The target was a polyketide cyclase/dehydrase/lipid transport protein from Flavobacteriaceae.

Target sequence: MPSSKSNINVHQTILVDAGINEVWKALAEDFDKIGEWSSGVNHSEGFGEPVNGSLCGERACKINAPGFSNAKERITVYDKNSYMLSYDLYEGVPSFVKSAEITWMLMPIKEKTQMRVVSKMRATGLLGFLMRGFMRSSTKNALRSMCEELAYYIENNKPHPKKMKAIEKFNKKKK

Starting nanobody, numbered sequentially along the chain: DVQLVESGGGLVQPGGSLRLSCAASESISDINLLAWYRQGPGEQRELVAVIITEEFTNYADSVKGRFTISRDNAKNMVYLLMSNLRPEDTAVYYCNRRTTDPWGQGTQVTVSS

Predicted complex (target, then binder):
């Protein structure tokens, strides 16, 4: 019998009104600071050995999503010359998800930056097969939010309103 | 682990063409990112071309328009078609999926008149 494997591939492209080095700084150099701009991440911190000139090799994130609490991601490709960042999520995934990889690619377009992100997840078993449509939709929505929130953060030097609402909700729960 | 073995390098005159091959020991249909890197004499290894899934390619500025990366999932092969070669393209070329994975032996490309 063939292996029951489901590949969930999604991508998003957005144009950022900023220079490519500004986008690279926020996306890759500040890999460990995703918790400052993403509404999906309440807190983040970096650790691990640098990868090809990065400041850290990994990040630990407190996730703002139902059923999740903590995730860890490690850099697998870091290349400033081609503006490419790739990492995988190795902790904090459901057991039926065998791999989750994310790659970001930047390209200058006039005075702006095209930011592309590609996510590939592999799921196994009957549950992985049945859930593949939902996972694809959820991941696509999550990537879109990340792109929009990162672009806003870079363009405005402050978090997106969606992130500000997430901060308020998180602080109220602490009371 | 997937083993990736590079081949197809050689000596070529400036302006010439060469196709590098990267043979995988297992299926690559489940591998998201595949890339070619190169390391010139006294230089650090640099990314040359990347293919993600079967849709997205990206190239270093120095090779854009001259090099083409492709993959054949049915044959478990990754290719780098190099055209209009220049002396500065002289390097050992490596195929890998992640810079944190072990590197193969590479294949030497020498562009010399």
């Amino acid at each position: 019998m063939p292996s029951s494997k489901s590949n969930i591939n999604v991508h998003q492209t957005i144009l950022v009104d900023a220079g490519i080095n500004e986008v690279w700084k926020a996306l890759a150099e500040d890999f460990d600071k995703i918790g400052e701009w993403s509404s999906g991440v309440n807190h983040s911190e970096g650790f691990g050995e640098p990868v090809n000139g990065s400041l850290c090799g990994e990040r630990a994130c407190k996730i703002n999503a139902p059923g999740f609490s903590n995730a860890k991601e490690r850099i697998t490709v870091y290349d400033k010359n081609s503006y490419m960042l790739s990492y995988d999520l190795y902790e904090g995934v459901p057991s039926f998800v065998k791999s989750a990889e994310i790659t970001w690619m930047l390209m200058p377009i006039k005075e702006k930056t095209q930011m592309r992100v590609v996510s590939k997840m592999r799921a196994t078993g009957l549950l992985g097969f049945l859930m593949r449509g939902f996972m694809r939709s959820s991941t696509k929505n999550a990537l879109r939010s990340m792109c929009e929130e990162l672009a806003y953060y870079i363009e405005n030097n402050k978090p997106h309103p969606k992130k500000m609402k997430a901060i308020e909700k998180f602080n109220k729960k602490k009371k | 682990d997937v083993q990736l073995v590079e081949s197809g390098g050689g000596l070529v005159q400036p302006g010439g063409s060469l196709r590098l091959s990267c043979a995988a020991s297992e299926s690559i249909s489940d591998i998201n990112l595949l890339a070619w890197y190169r390391q010139g004499p006294g230089e650090q290894r640099e990314l040359v071309a990347v293919i993600i899934t079967e849709e997205f390619t990206n190239y270093a500025d120095s090779v854009k328009g001259r090099f083409t990366i492709s993959r054949d999932n049915a044959k478990n092969m990754v290719y780098l078609l190099m055209s209009n070669l220049r002396p500065e393209d002289t390097a050992v070329y490596y195929c890998n999926r992640r810079t944190t994975d072990p590197w193969g032996q590479g294949t030497q490309v020498t562009v010399s008149s």

All structures and outcomes described here were predicted, and none was measured.

The first mutant, L33G, removed a CDR1 side chain that rested on target Thr103. Its predicted interaction with the target was weakened. No reliable pose emerged, but glycine probably sacrificed nonpolar contact and loosened the loop.

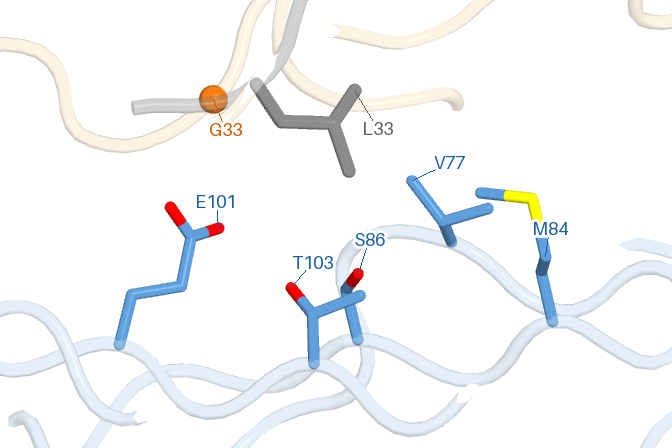
L33G near target Val77, Met84 and Thr103, with the old side chain in gray, the new residue in orange and target residues in blue. Here and below, any dashes link polar atoms that lie close in one sampled model; the text counts only contacts that most of the models share.

V50W, T99S and T100H together altered a valine touching target Met84, a threonine hydrogen-bonded to the backbone of target Thr76, and a threonine against target Val51. Our model estimated that the combination greatly diminished binding. The complex could not be placed with confidence. Crowding by tryptophan was plausible, although no replacement was tested alone.

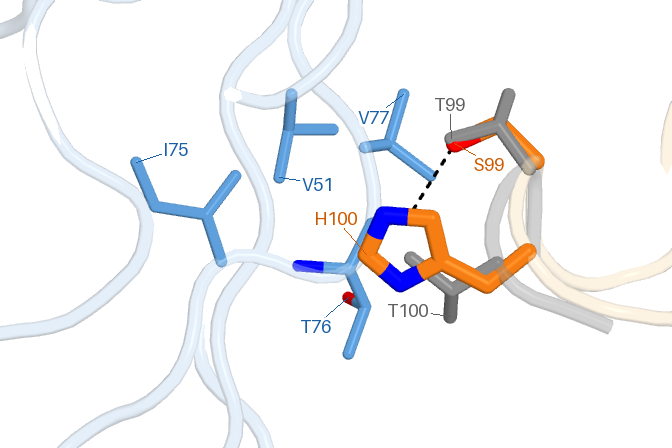
T99S and T100H near target Val51, Thr76 and Val77.

N32H, L33Y and R98S changed binder Asn32, which touched target Glu101 and Lys120, together with Leu33 and Arg98, the latter lying on target Thr76 and salt-bridged to target Asp88. They yielded a binder predicted to grip less firmly than the current lead. Its pose was uncertain. Serine could not preserve the charge pair, but either CDR1 replacement might also have contributed.

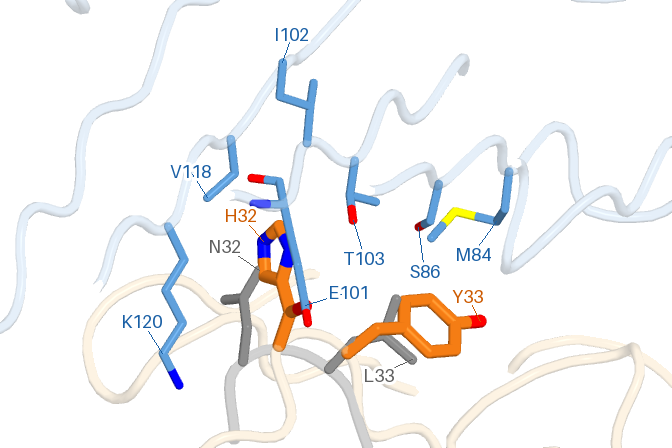
N32H and L33Y near target Met84, Glu101, Thr103 and Lys120.

N32Y replaced only the asparagine against target Glu101 and Lys120. In simulations of the complex, this mutant bound far more favorably, and it became the current lead. Tyr32 kept both contacts, packed against and hydrogen-bonded to target Thr103, and bonded to the target backbone at Thr103 and Val118. Its ring probably covered the strand surface while carrying the hydroxyl to groups beyond the reach of asparagine. Elsewhere, binder Leu47 met target Asp79, and binder Asp30 lost its salt bridge to target Arg122.

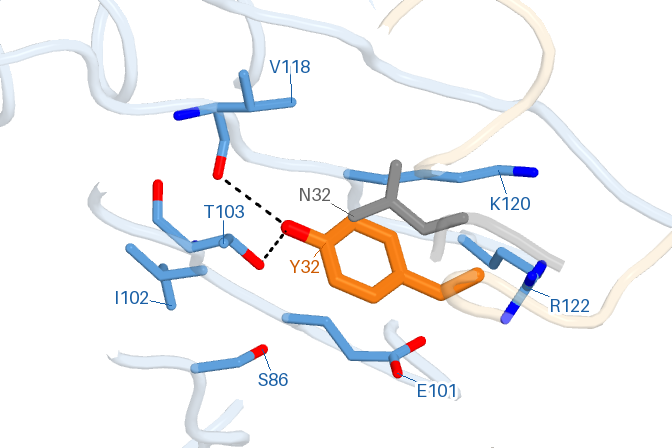
N32Y near target Glu101, Thr103, Val118 and Lys120.

F56Y added a hydroxyl to the CDR2 ring lying against target His11 and Val118. Predicted affinity was roughly maintained, and the current lead kept phenylalanine. Tyrosine made the same contacts, suggesting that the ring mattered and the hydroxyl added little.

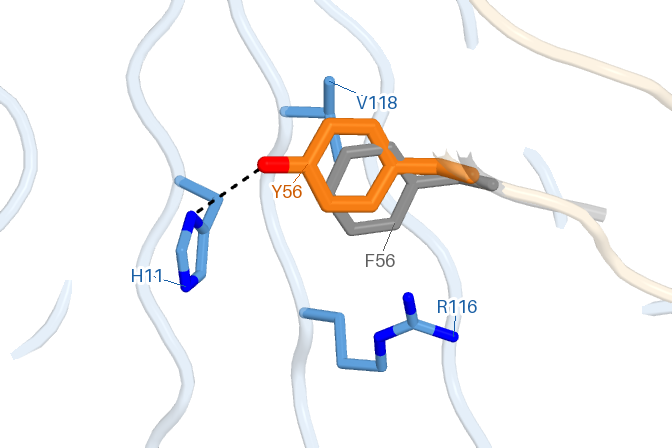
F56Y near target His11, Arg116 and Val118.

V50L lengthened the CDR2 side chain touching target Met84. In this mutant, the modelled interaction was greatly weakened. Leu50 still reached Met84 and binder Phe56 gained contact with target Arg116, but binder Leu33 and Asp30 lost their packing against target Met84 and Lys5, respectively. The longer side chain may have disturbed the fit of its neighbors.

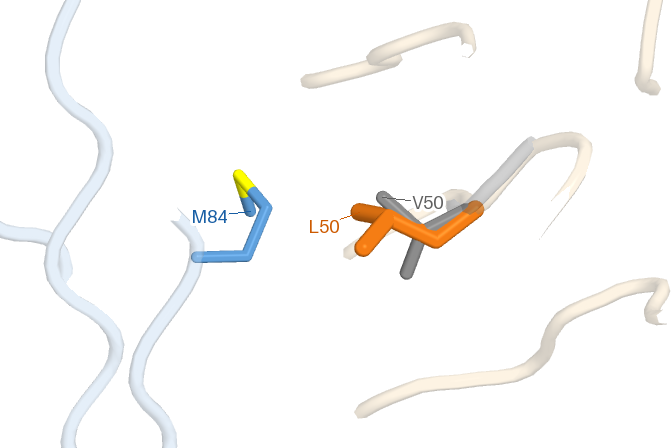
V50L beside target Met84.

V50I enlarged the same valine beside target Met84 while retaining its beta branching. Our model estimated that it diminished binding, though less severely than leucine. Ile50 kept the contact with Met84, which binder Asn58 gained and binder Leu33 again lost. The site apparently accommodated valine's branching best without an extra carbon.

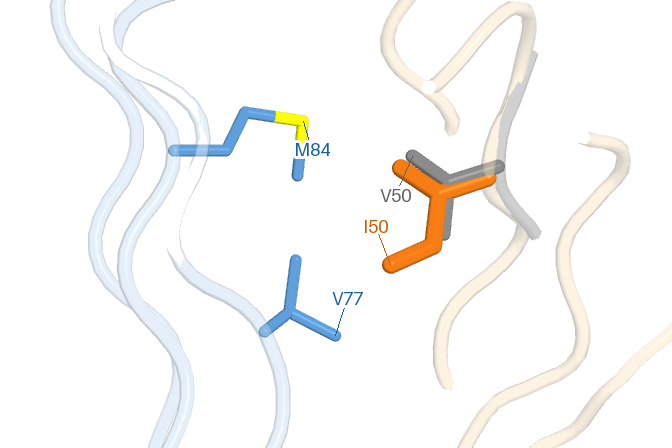
V50I near target Val77 and Met84.

D30Q, I52M and F56V were introduced together. Binder Asp30 had formed a salt bridge with target Lys5 and a backbone hydrogen bond to target Arg122, while binder Ile52 touched target Thr103 and Met105, and binder Phe56 touched target His11 and Val118. The resulting binder was predicted to grip far less firmly than the current lead. Without a dependable pose, lost charge pairing could not be distinguished from poorer CDR2 packing.

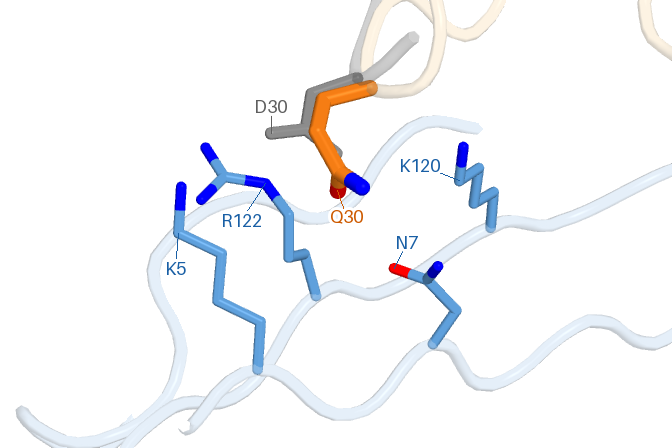
D30Q near target Lys5, Asn7 and Arg122.

Y32W exchanged the tyrosine that packed on target Glu101, Thr103 and Lys120 and bonded to the strand backbone. Computed affinity decreased sharply relative to the current lead. No clear binding geometry was obtained, but the bulkier indole, lacking a hydroxyl, probably could not reproduce tyrosine's hydrogen bonds.

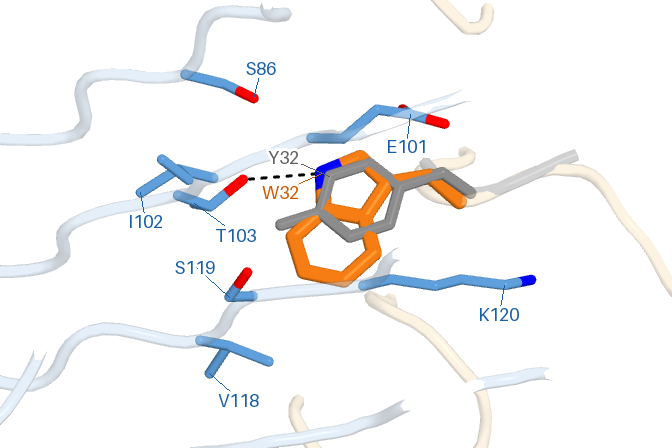
Y32W near target Glu101, Thr103 and Val118.

L33G was then made in the Tyr32 background, where binder Leu33 rested on target Val77 and Met84. The predicted interaction was greatly weakened. The pose was again unresolved, and the result suggested that this nonpolar patch needed covering even with Tyr32 present.

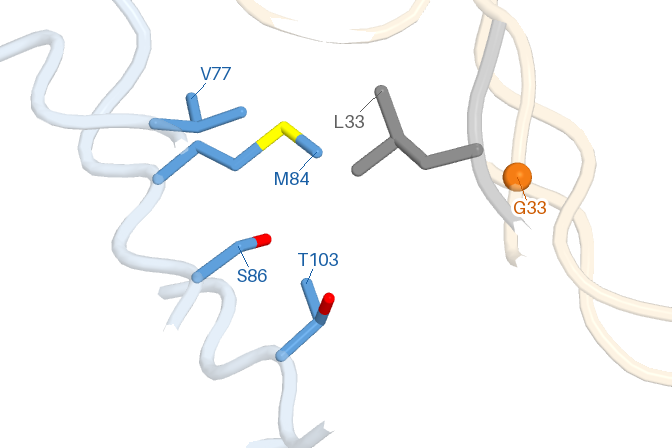
L33G near target Val77, Met84 and Ser86.

T53I replaced a CDR2 threonine that touched target Lys120. Our model estimated that it boosted binding, and it joined N32Y in the current lead. Ile53 retained that contact and also reached target Asn9 and Val118. A larger, nonpolar side chain with the same branching probably covered more of these strands, including the aliphatic part of the lysine.

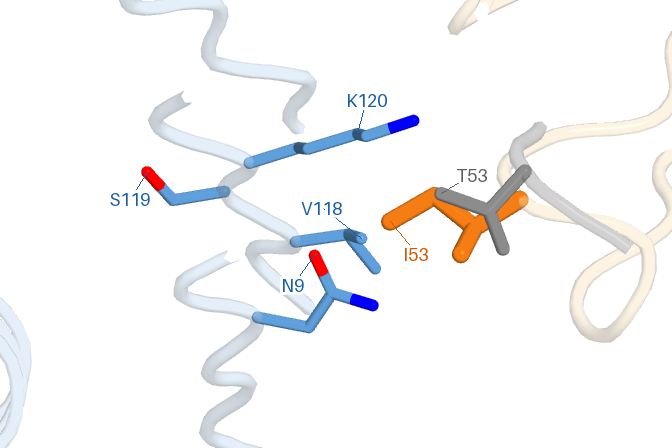
T53I near target Asn9, Val118 and Lys120.

D30S, Y32Q and Y59F altered the aspartate engaging target Lys5 and Arg122, the tyrosine bonded to target Thr103 and Val118, and a tyrosine grazing target Ser82. They yielded a binder expected to grip far less firmly. Ser30 lost the salt bridge, Phe59 remained marginal, and Gln32 made several hydrogen bonds but no longer packed on target Ile102 or Thr103. Binder Ile53 also lost target Asn9 and Lys120. New contacts, including a salt bridge from binder Arg97 to target Glu101, apparently did not compensate. Loss of the ring at position 32 was a plausible cause, but it was not isolated.

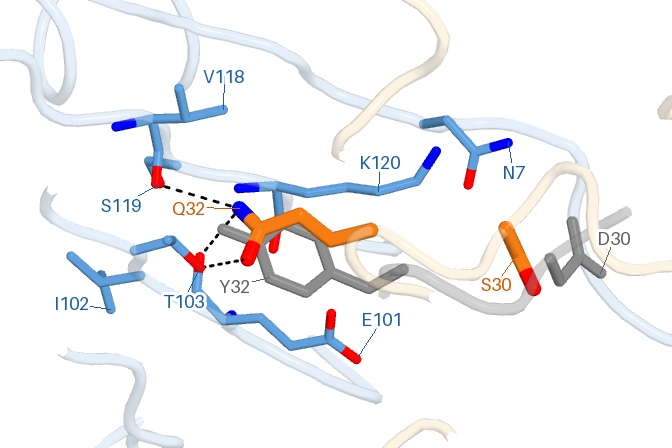
Y32Q and D30S near target Asn7, Glu101, Thr103 and Lys120.

L33D put a carboxylate in place of the leucine against target Val77 and Met84. In simulations, this mutant bound far less favorably than the current lead. It gave no trustworthy pose, and burying a charge against nonpolar side chains was the likely penalty.

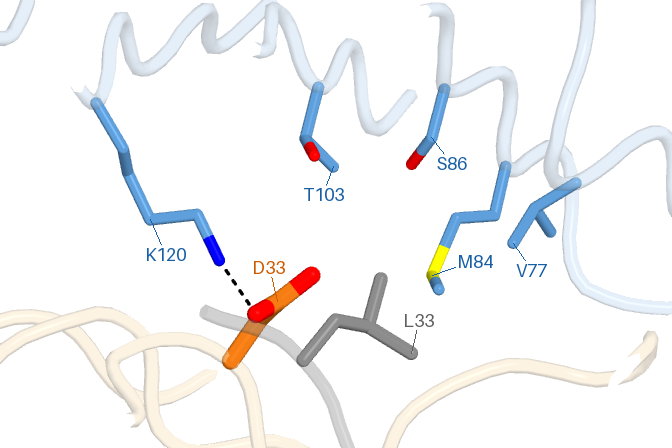
L33D near target Val77, Met84 and Thr103.

D30N, I52V and T99D changed the aspartate paired with target Lys5, the isoleucine on target Thr103 and Met105, and the threonine bonded to target Thr76. Predicted affinity increased, and all three entered the current lead. Asn30 only brushed the target, while Val52 packed on target Thr103 and Val118. Asp99 kept the backbone pairing with target Thr76, touched target Val51 and Val77, and hydrogen-bonded to the backbone of target Tyr78. Binder Thr100 also regained target Val51. Closer CDR3 engagement may have outweighed the lost salt bridge, although no single replacement could be credited.

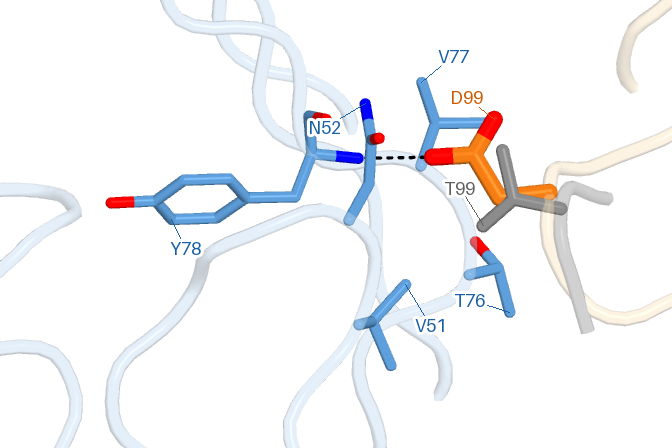
T99D near target Val51, Thr76, Val77 and Tyr78.

I31R replaced a CDR1 isoleucine that had no persistent contact with the target. In this mutant, the computed interaction was greatly weakened. No reliable pose was found, and the contacts did not explain the loss. Isoleucine may have supported the loop, or arginine may have been repelled by target Lys120 and Arg122.

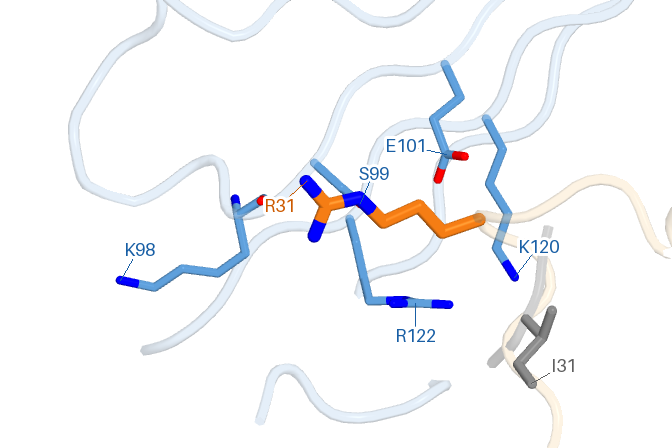
I31R laid onto the earlier design's pose, near target Glu101, Lys120 and Arg122.

T100P introduced proline where a CDR3 threonine touched target Val51. It yielded a binder predicted to grip about as firmly as the current lead, and it was not carried forward. Pro100 made no lasting contact, and binder Asp99 lost its interactions with target Val77 and Tyr78. Either these contacts contributed little, or proline's rigidity offset their loss.

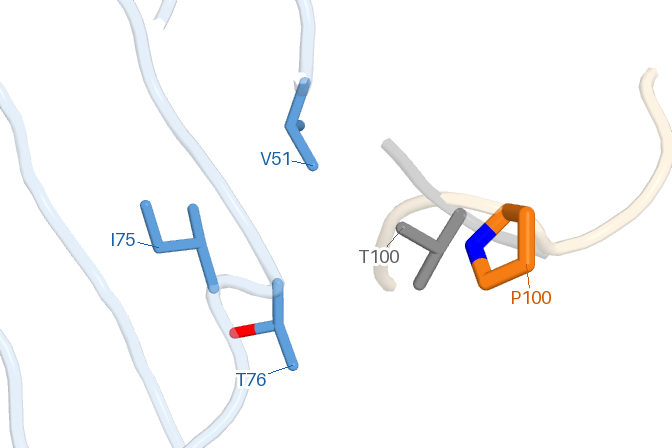
T100P near target Val51, Ile75 and Thr76.

The best design overall carried D30N, N32Y, I52V, T53I and T99D. It was predicted to bind far better than the starting nanobody, through a confidently modelled interface.

Final sequence: DVQLVESGGGLVQPGGSLRLSCAASESISNIYLLAWYRQGPGEQRELVAVIVIEEFTNYADSVKGRFTISRDNAKNMVYLLMSNLRPEDTAVYYCNRRDTDPWGQGTQVTVSS

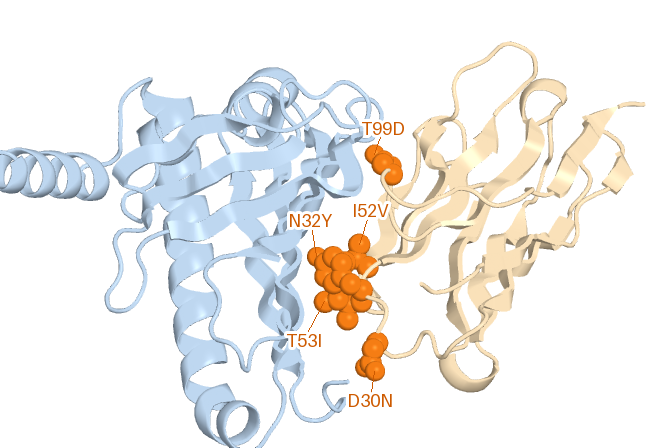
The final complex, with the target in pale blue, the binder in pale orange and side chains differing from the start as orange spheres.

Taken together, the predictions favored a binder that covered the target's strands with closely fitted side chains and hydrogen-bonded to their backbone. Tyrosine at binder position 32 did both, around target Thr103, Val118 and Lys120. The nonpolar patch around target Met84 favored leucine at binder position 33 and a compact valine at 50, while the surface around target Val118 favored isoleucine at 53 and accepted phenylalanine or tyrosine at 56. In CDR3, the best design retained the salt bridge from Arg98 to target Asp88 and the backbone pairing of position 99 with target Thr76. Binder Asn30, Val52 and Asp99 were supported only as a set, and position 100 tolerated proline. The predictions argued against enlarging position 50, placing glycine or aspartate at 33, exchanging Tyr32 for tryptophan, and introducing arginine at 31.